A helical minibinder against a bacterial hydroxyacylglutathione hydrolase

The target is a hydroxyacylglutathione hydrolase from Bdellovibrionota, a member of the enzyme family also called glyoxalase II.

Target sequence, possibly a single domain of the protein: MILVKTFYAYNDLRNYSYLIHDNHTDHAWVIDPFEAAPIIDYIKKNGLVLKGILNTHQHFDHIRGNAPLMEAFNAEVRKLKNAEKLKLSENFVLESLDTPGHTMDHQAFLWKQDNTPLALFSGDTLFNSGVGNCRGGGDVGSLYTTTKMLKELPKDTLLYPGHDYRLRNLEFALTVEPENKLIKDRIYELKNMSTEDLPAVSLEEEMKVNPFFRLDSAEIQHQLGMSADKDLFVKLRSMRDQW

Starting binder, 72 residues: HHFSEREFRRIQAILRALEQELLDLEAARRARRRSGSPSSPPERERARRDKRRIRQLEEILLELRELMYQGN

Computed backbone of the complex, before any changes:
Amino acid sequence: MILVKTFYAYNDLRNYSYLIHDNHTDHAWVIDPFEAAPIIDYIKKNGLVLKGILNTHQHFDHIRGNAPLMEAFNAEVRKLKNAEKLKLSENFVLESLDTPGHTMDHQAFLWKQDNTPLALFSGDTLFNSGVGNCRGGGDVGSLYTTTKMLKELPKDTLLYPGHDYRLRNLEFALTVEPENKLIKDRIYELKNMSTEDLPAVSLEEEMKVNPFFRLDSAEIQHQLGMSADKDLFVKLRSMRDQW
Amino acid sequence: HHFSEREFRRIQAILRALEQELLDLEAARRARRRSGSPSSPPERERARRDKRRIRQLEEILLELRELMYQGN
């Protein structure tokens, strides 16, 4: 059985780091480490072997834990090419996807069982109820193309983003889709939950509330006076940047 | 509170340079530890200076990113 351990950093940027390991092997991989100490403690307590460190991109808050983990375990950062598969166990792979937009070298990691996508480690490309900004060396046109590609993944794919921006993204989503009752319901639910304990959400559930997945919403198009295309996506991202 | 596009580009260039300096210092520190040889007094002083610089760079990088990206 493959397990995902989420580490929430409790920092102002609200970083998530992830550890993936198999119950049948002691092998583990870490994605976007921020605080190394709790990750090191987890690896040691569970008798795991750190096989590698993966980074979705090179912003410091996604690589901060690299050096301490490399030192503690003599581990290496793995740089994967687009579509390169990292074998996790007999039936499980992690596939790298180029996801330019937030940064132009950004990668997401698609976790598959027997060629079926289970989860996406999206970094700062796709968040719960939002997408990343492009002001840190990215391109919003590329982010639009990337977001379209990610929307075509199987709907039951679970999302593991780089930050907990869920509440803020839903509050923005409500401003452009005020009649969407699901957005209101989710805001209410989140106010009663701890960030570390939030469950992963499927892409199907994201399609119900994420305005960047909802360009075909008649309400969003009416609110902004625009058709469902690249220009609407760019406008939404610009509005979120100023919000 | 909001930076112009020109200001953002200038700050990003600074961030990239600081990130590269940090990576170089961390690589040098790791190389010293892998050598296994006892450190000389000049080597120990270099290591202390580099450690102070690493902590300074980490603080600056986090503060600037927090300032620029305020919740996305």
């Amino acid at each position: 059985m493959i397990l995902v351990k989420t580490f929430y950093a409790y920092n102002d940027l609200r970083n998530y780091s992830y550890l993936i390991h198999d119950n049948h092997t002691d092998h583990a991989w870490v994605i976007d480490p921020f605080e190394a100490a709790p990750i090191i403690d987890y690896i040691k307590k569970n008798g795991l072997v750190l096989k590698g460190i993966l980074n979705t991109h090179q912003h410091f808050d996604h690589i901060r834990g690299n050096a301490p983990l490399m030192e503690a375990f003599n581990a290496e950062v793995r740089k994967l090419k687009n579509a390169e598969k990292l074998k996790l166990s007999e039936n499980f792979v992690l596939e790298s996807l180029d996801t330019p937009g937030h940064t132009m070298d950004h990668q997401a990691f698609l976790w598959k069982q027997d060629n079926t996508p289970l989860a996406l480690f999206s970094g700062d490309t796709l968040f719960n109820s939002g997408v990343g900004n492009c002001r840190g060396g990215g391109d919003v046109g590329s982010l639009y193309t990337t977001t379209k590609m990610l929307k075509e993944l199987p709907k039951d794919t679970l999302l593991y983003p780089g930050h907990d921006y869920r509440l803020r993204n839903l509050e923005f989503a409500l401003t452009v889709e005020p009649e969407n009752k699901l957005i209101k319901d989710r805001i209410y639910e989140l106010k009663n939950m701890s960030t570390e304990d939030l469950p992963a959400v499927s892409l199907e559930e994201e399609m119900k509330v994420n305005p960047f997945f909802r360009l075909d919403s008649a309400e969003i198009q009416h609110q902004l006076g625009m058709s469902a295309d690249k220009d609407l996506f760019v406008k939404l991202r610009s509005m979120r940047d100023q919000w | 509170h909001h930076f112009s596009e020109r200001e953002f580009r200038r700050i990003q260039a600074i961030l990239r340079a600081l990130e590269q300096e940090l990576l170089d210092l961390e690589a040098a520190r790791r190389a010293r530890r892998r050598s296994g040889s006892p450190s000389s007094p000049p080597e120990r002083e270099r290591a202390r200076r580099d450690k102070r610089r690493i902590r300074q760079l980490e603080e600056i990088l986090l503060e600037l990113r927090e300032l620029m990206y305020q919740g996305n």

One side of the target's site is helical, running from Phe60 and Ile63 out to Met70 and Glu71, with Glu76 in the loop beyond. The middle consists of loops carrying Asp12, Leu13, His59, Tyr165 and the stretch from Val131 to Gly137. A helix bearing Arg237 and Arg240 borders the other side. The binder lays two helices across this surface.

All structures here are predictions, and every effect on binding is computed from them rather than measured. Each round makes one substitution in the working design, the best binder up to that point.

1. The first substitution is Tyr69 to Asp, near the end of the binder's second helix, where the tyrosine rests against target Asn133. Predicted binding is improved, and Asp69 is carried forward. The aspartate lies against target Leu13 and Tyr165 and hydrogen bonds to Asn133 and Tyr165, although it also comes close to the like charge of target Asp124. Elsewhere, binder Arg65 gains a salt bridge to target Asp61, while binder Glu19 loses its hydrogen bond to the backbone of target Phe60. A short polar side chain probably fits among these loops more easily than a large ring.

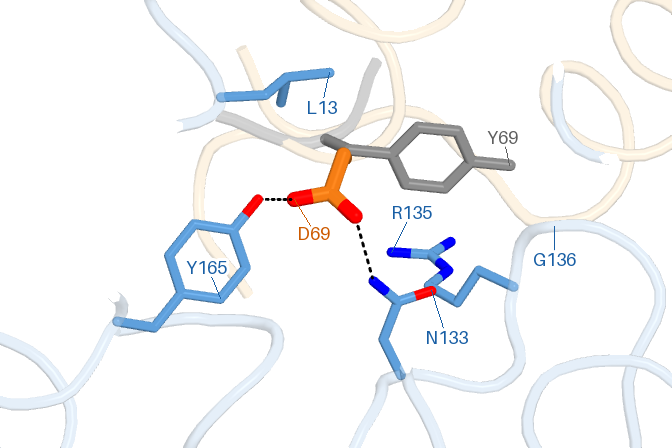
Tyr69 to Asp beside target Leu13, Asn133 and Tyr165, with the old side chain in gray, the new one in orange and target residues in blue. The close-ups each come from a single predicted structure, whose polar contacts are dashed; the text goes by what most predictions agree on, which may be fewer bonds.

2. Gln12, in the binder's first helix, lies against target Gly136 and is changed to Asn. The variant outperforms the working design in silico and replaces it. Asn12 keeps the Gly136 contact and adds a hydrogen bond to the backbone of target Arg135, while the salt bridge from binder Arg65 drops out. A glycine-rich loop offers mostly backbone, and shortening the side chain by one methylene seems to put its polar end in a better place to meet it.

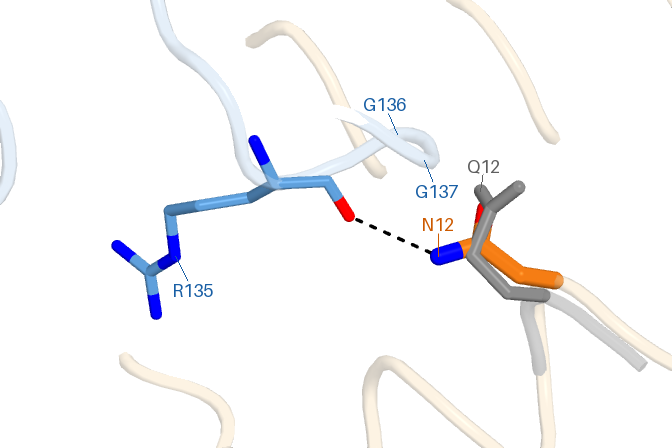
Gln12 to Asn beside target Arg135, Gly136 and Gly137.

3. Next comes Arg33 to Lys, far along the first helix, where the arginine forms a salt bridge with target Glu71. Predicted binding is unchanged, so Arg33 stays. Lysine makes the same bridge, which suggests that the guanidinium group offers nothing special here.

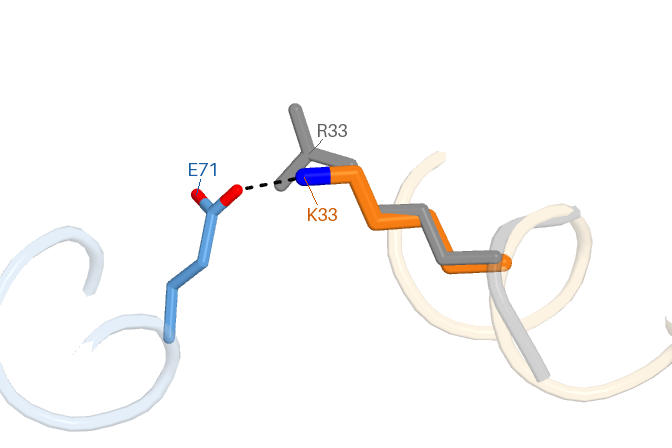
Arg33 to Lys with target Glu71.

4. Leu22, midway along the first helix, contacts the ring of target Phe60, and this round takes Leu22 to Tyr. The predicted effect is positive, and Tyr22 joins the working design. The tyrosine touches both Phe60 and Ile63 of the target, so the likely benefit is fuller coverage of this hydrophobic patch. Binder Glu19 also recovers its bond to the Phe60 backbone, and binder Arg34 gains a salt bridge with target Glu76; either may contribute.

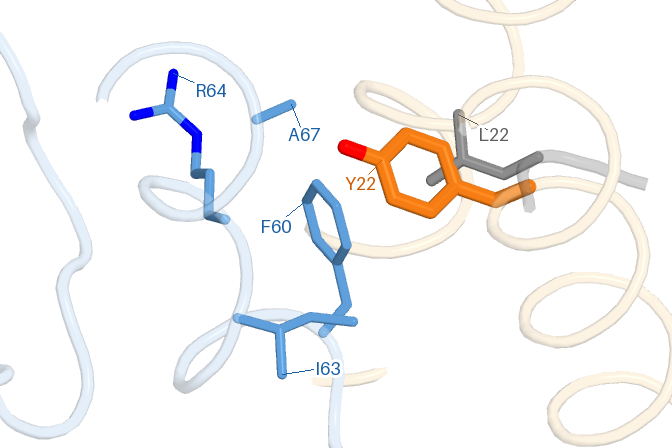
Leu22 to Tyr with target Phe60, Ile63, Arg64 and Ala67.

5. The neighbouring substitution, Leu23 to Lys, replaces a side chain that sits against target Ile63. It scores level with the working design and is not kept. The lysine only grazes target Gln58 and Ile63. Since weakening this contact has no evident cost, position 23 probably lies at the margin of the patch.

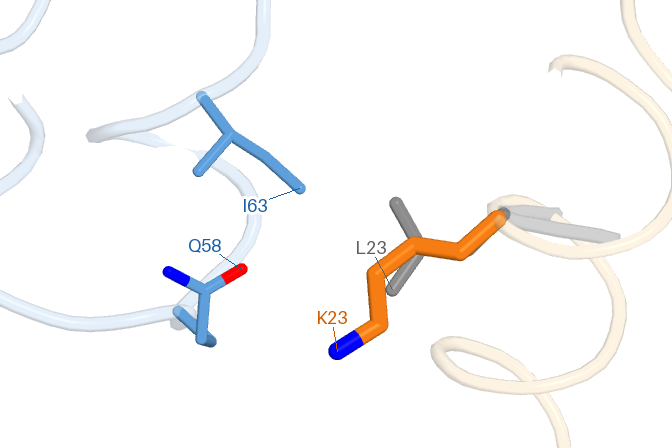
Leu23 to Lys near target Gln58 and Ile63.

6. In the binder's C-terminal tail, Gly71 hydrogen bonds through its backbone to target Arg240. With Gly71 to Arg, the predicted effect is neutral, and the glycine remains. The backbone bond survives, as it needs no particular side chain, but the arginine finds no new partner. Binder Asn72 loses its bonds to target Asn133 and Arg240, and binder Asp69 no longer presses against target Tyr165, so the model seems to tolerate some rearrangement at this end.

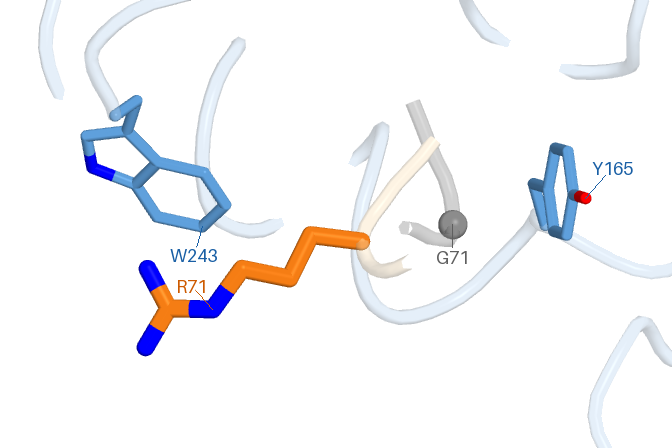
Gly71 to Arg near target Tyr165 and Trp243.

7. Ser37 to Arg falls in the loop joining the binder's helices, where the serine has no consistent contact with the target. Predicted binding holds steady, and Ser37 is retained. The arginine finds no lasting partner either, presumably because the position is too far from the surface. The bond from binder Glu19 to target Phe60 disappears, with no obvious link to the substitution.

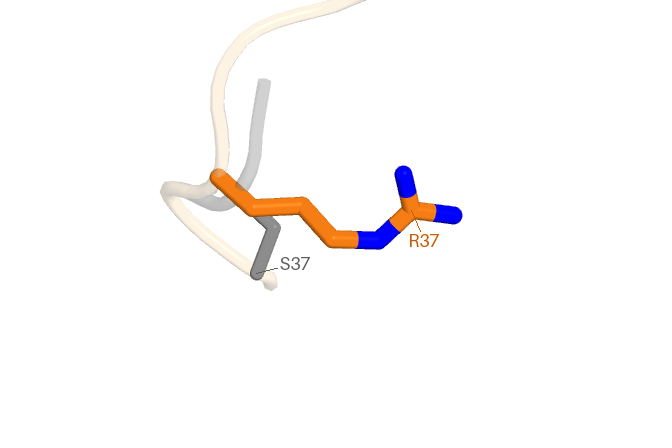
Ser37 to Arg, with no target residue near enough to be drawn.

8. In the working design, Arg30 of the first helix lies on target Met70, hydrogen bonds to the Ala75 backbone and forms a salt bridge with Glu76. Arg30 to Phe scores neither above nor below it, so the arginine stays. The ring gives up the polar interactions and settles against target Ala67, Met70 and Glu71, while binder Arg29 picks up a salt bridge to that same glutamate. This looks like an even trade, with both side chains covering Met70.

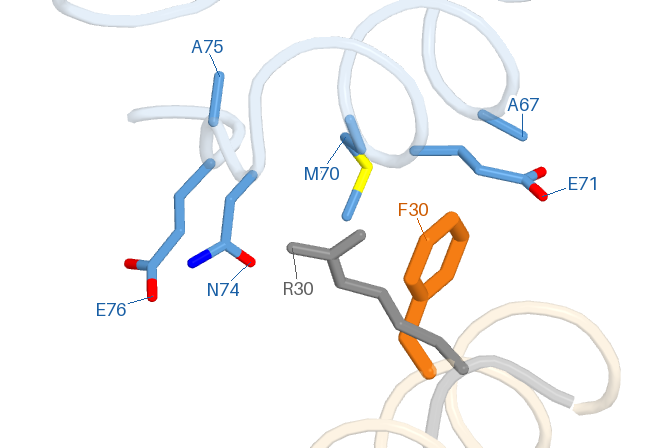
Arg30 to Phe with target Ala67, Met70, Glu71 and Glu76.

9. Arg33, which now simply leans on target Glu71, is the subject of another substitution, Arg33 to Asn. The two designs perform alike in silico, and nothing is carried forward. The shorter, neutral asparagine scarcely reaches Glu71, and at the far end binder Gln70 gains a backbone hydrogen bond to target Arg168. Taken with the lysine result, this suggests that neither length nor charge matters much at position 33.

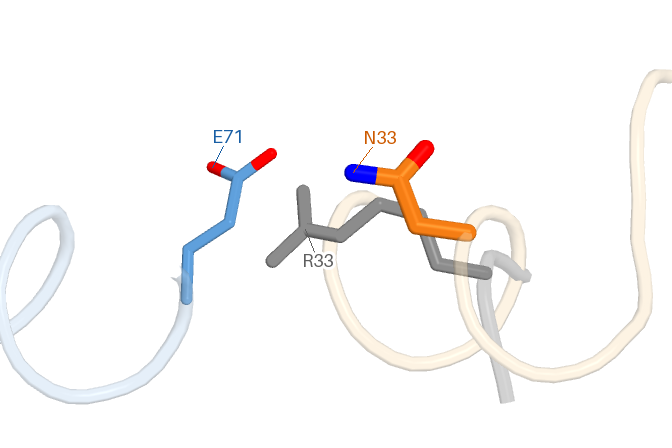
Arg33 to Asn with target Glu71.

10. Phe8 to Tyr adds a hydroxyl to a ring that lies against target Arg135, early in the first helix. Predicted binding does not move, and Phe8 is kept. The tyrosine preserves the contact and adds a hydrogen bond to Arg135, while binder Glu19 again loses its bond to target Phe60. The new bond may do little more than replace one that both groups could make with water.

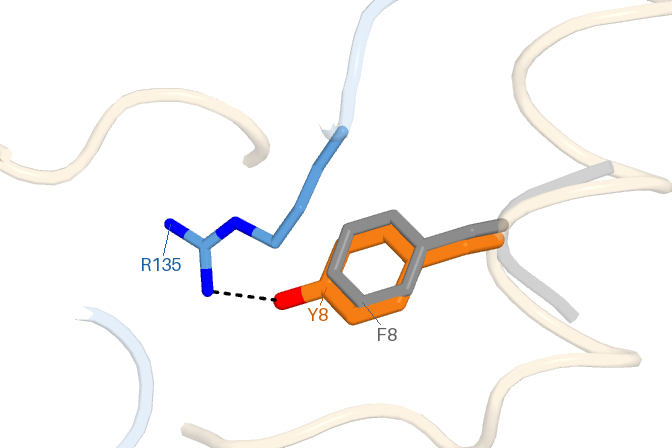
Phe8 to Tyr against target Arg135.

11. Phe8 to Leu removes the aromatic ring from that same contact with target Arg135. The predicted effect is negligible, leaving the working design as it is. Leucine still lies against the arginine. Binder Met68 gains a backbone bond to Arg135, while binder Glu66 slips off target Asp12 and binder Asn72 loses its bond to target Asn133. With Phe, Tyr and Leu all equivalent, nonpolar bulk appears to be sufficient here.

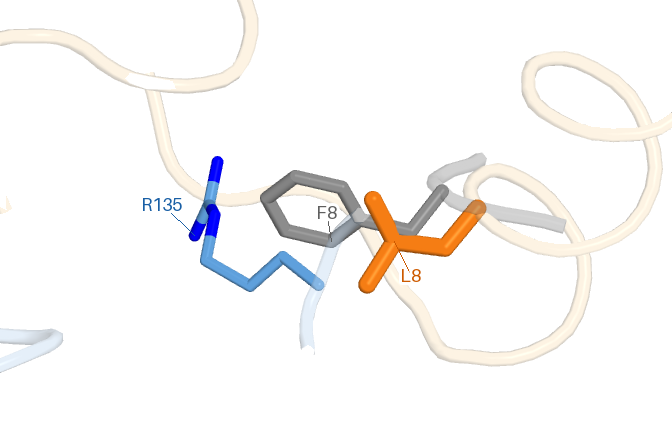
Phe8 to Leu against target Arg135.

12. Binder Asn12 bonds to the backbone of target Arg135 and touches Gly136. The substitution Asn12 to His ties with the working design, which keeps its asparagine. Histidine bonds to the Gly136 backbone instead and contacts both Gly136 and Gly137, while binder Asn72 switches its hydrogen bond from target Arg240 to Arg237. Asn and His both engage this loop's backbone, which the original Gln did not, and that may be the feature that counts.

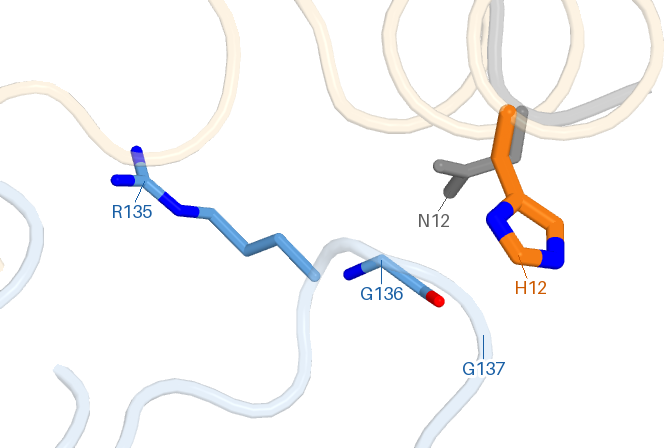
Asn12 to His beside target Arg135, Gly136 and Gly137.

13. Asp69 to Asn removes the charge from a binder residue that touches target Leu13, hydrogen bonds to Tyr165 and sits near Asp124. Predicted binding is unchanged, and Asp69 stays. Asparagine keeps only the Leu13 contact, shedding both the Tyr165 bond and the like-charge pairing, effects that may cancel. Binder Arg30 gains a bond to target Asn74, and binder Asn72 loses its bond to target Arg240. The gain in round 1 therefore seems to owe more to a small side chain that settles against Leu13 than to negative charge.

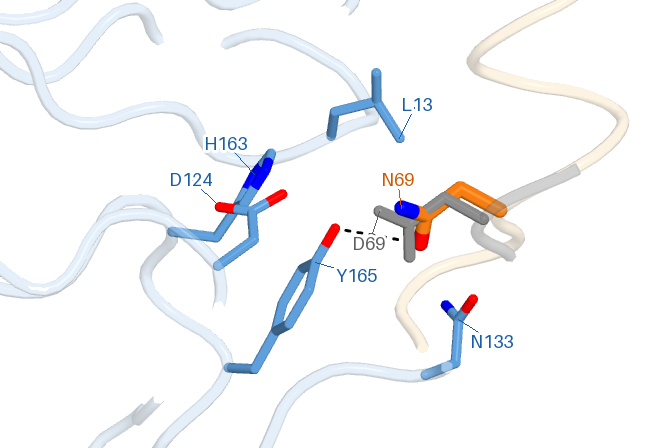
Asp69 to Asn among target Leu13, Asp124, Asn133, His163 and Tyr165.

14. Glu66, in the second helix, contacts target Asp12 and Leu13, placing its carboxylate near that of the aspartate. Glu66 to Met performs on a par with the working design in silico and is set aside. Methionine keeps both contacts without the like charge, and binder Met68 and Asn72 gain bonds to target Arg135 and Arg237, respectively. The contacts do not explain why this brings no benefit; perhaps the repulsion is weak to begin with.

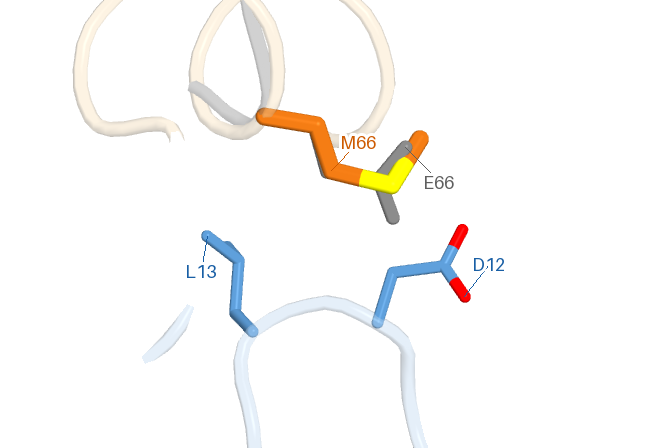
Glu66 to Met against target Asp12 and Leu13.

15. Arg29 to Phe alters a first-helix residue that only brushes target Ala67 and Glu71. The predicted effect is nil, and Arg29 remains. The phenylalanine makes no persistent contact, so the position is probably peripheral. Binder Glu19 once more loses its bond to target Phe60, an interaction that comes and goes without tracking the outcomes.

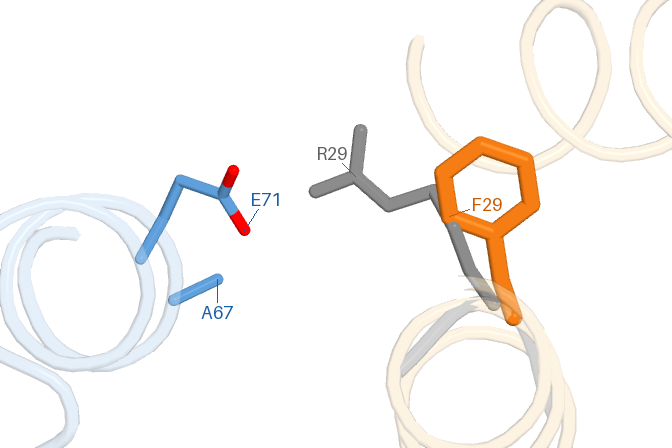
Arg29 to Phe near target Ala67 and Glu71.

The best design overall is the one from round 4, combining Tyr69 to Asp, Gln12 to Asn and Leu22 to Tyr. Its predicted binding is greatly improved over the start, and its interface is modelled with confidence.

Final binder: HHFSEREFRRINAILRALEQEYLDLEAARRARRRSGSPSSPPERERARRDKRRIRQLEEILLELRELMDQGN

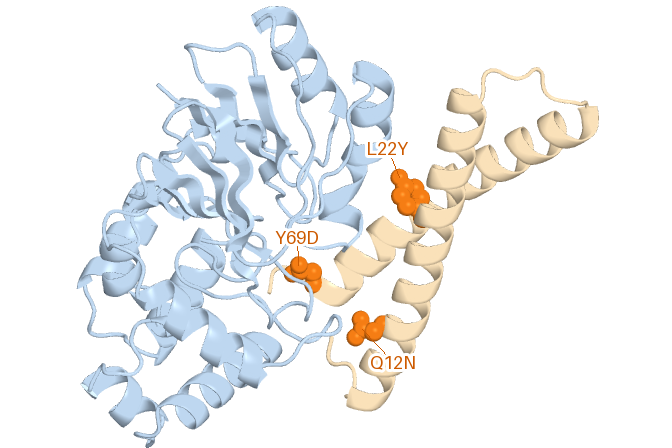
The final complex, with the target in pale blue, the binder in pale orange and the side chains that differ from the start as orange spheres.

The predictions favor broad coverage of target Phe60 and Ile63, with Tyr preferred to Leu at binder position 22. Binder Glu58, Leu61 and Leu62 also surround Phe60, and binder Arg65 bonds to target His59, though none of these was varied. At the target's loops, the models favor Asn or His at binder position 12 to engage the backbone around Gly136, and a small polar Asp or Asn at position 69 against target Leu13. Position 8 accepts an aromatic or aliphatic side chain on target Arg135, and position 30 accepts Arg or Phe over target Met70.

The choices to avoid, by these predictions, are a bulky Tyr at binder position 69 and Gln at 12. No computed gain comes from the substitutions tried at peripheral positions 23, 29, 33, 37 and 71, or from removing the like charges at 66 and 69. In the models, this target responds mainly to side chains of the right size and shape at its hydrophobic patch and central loops.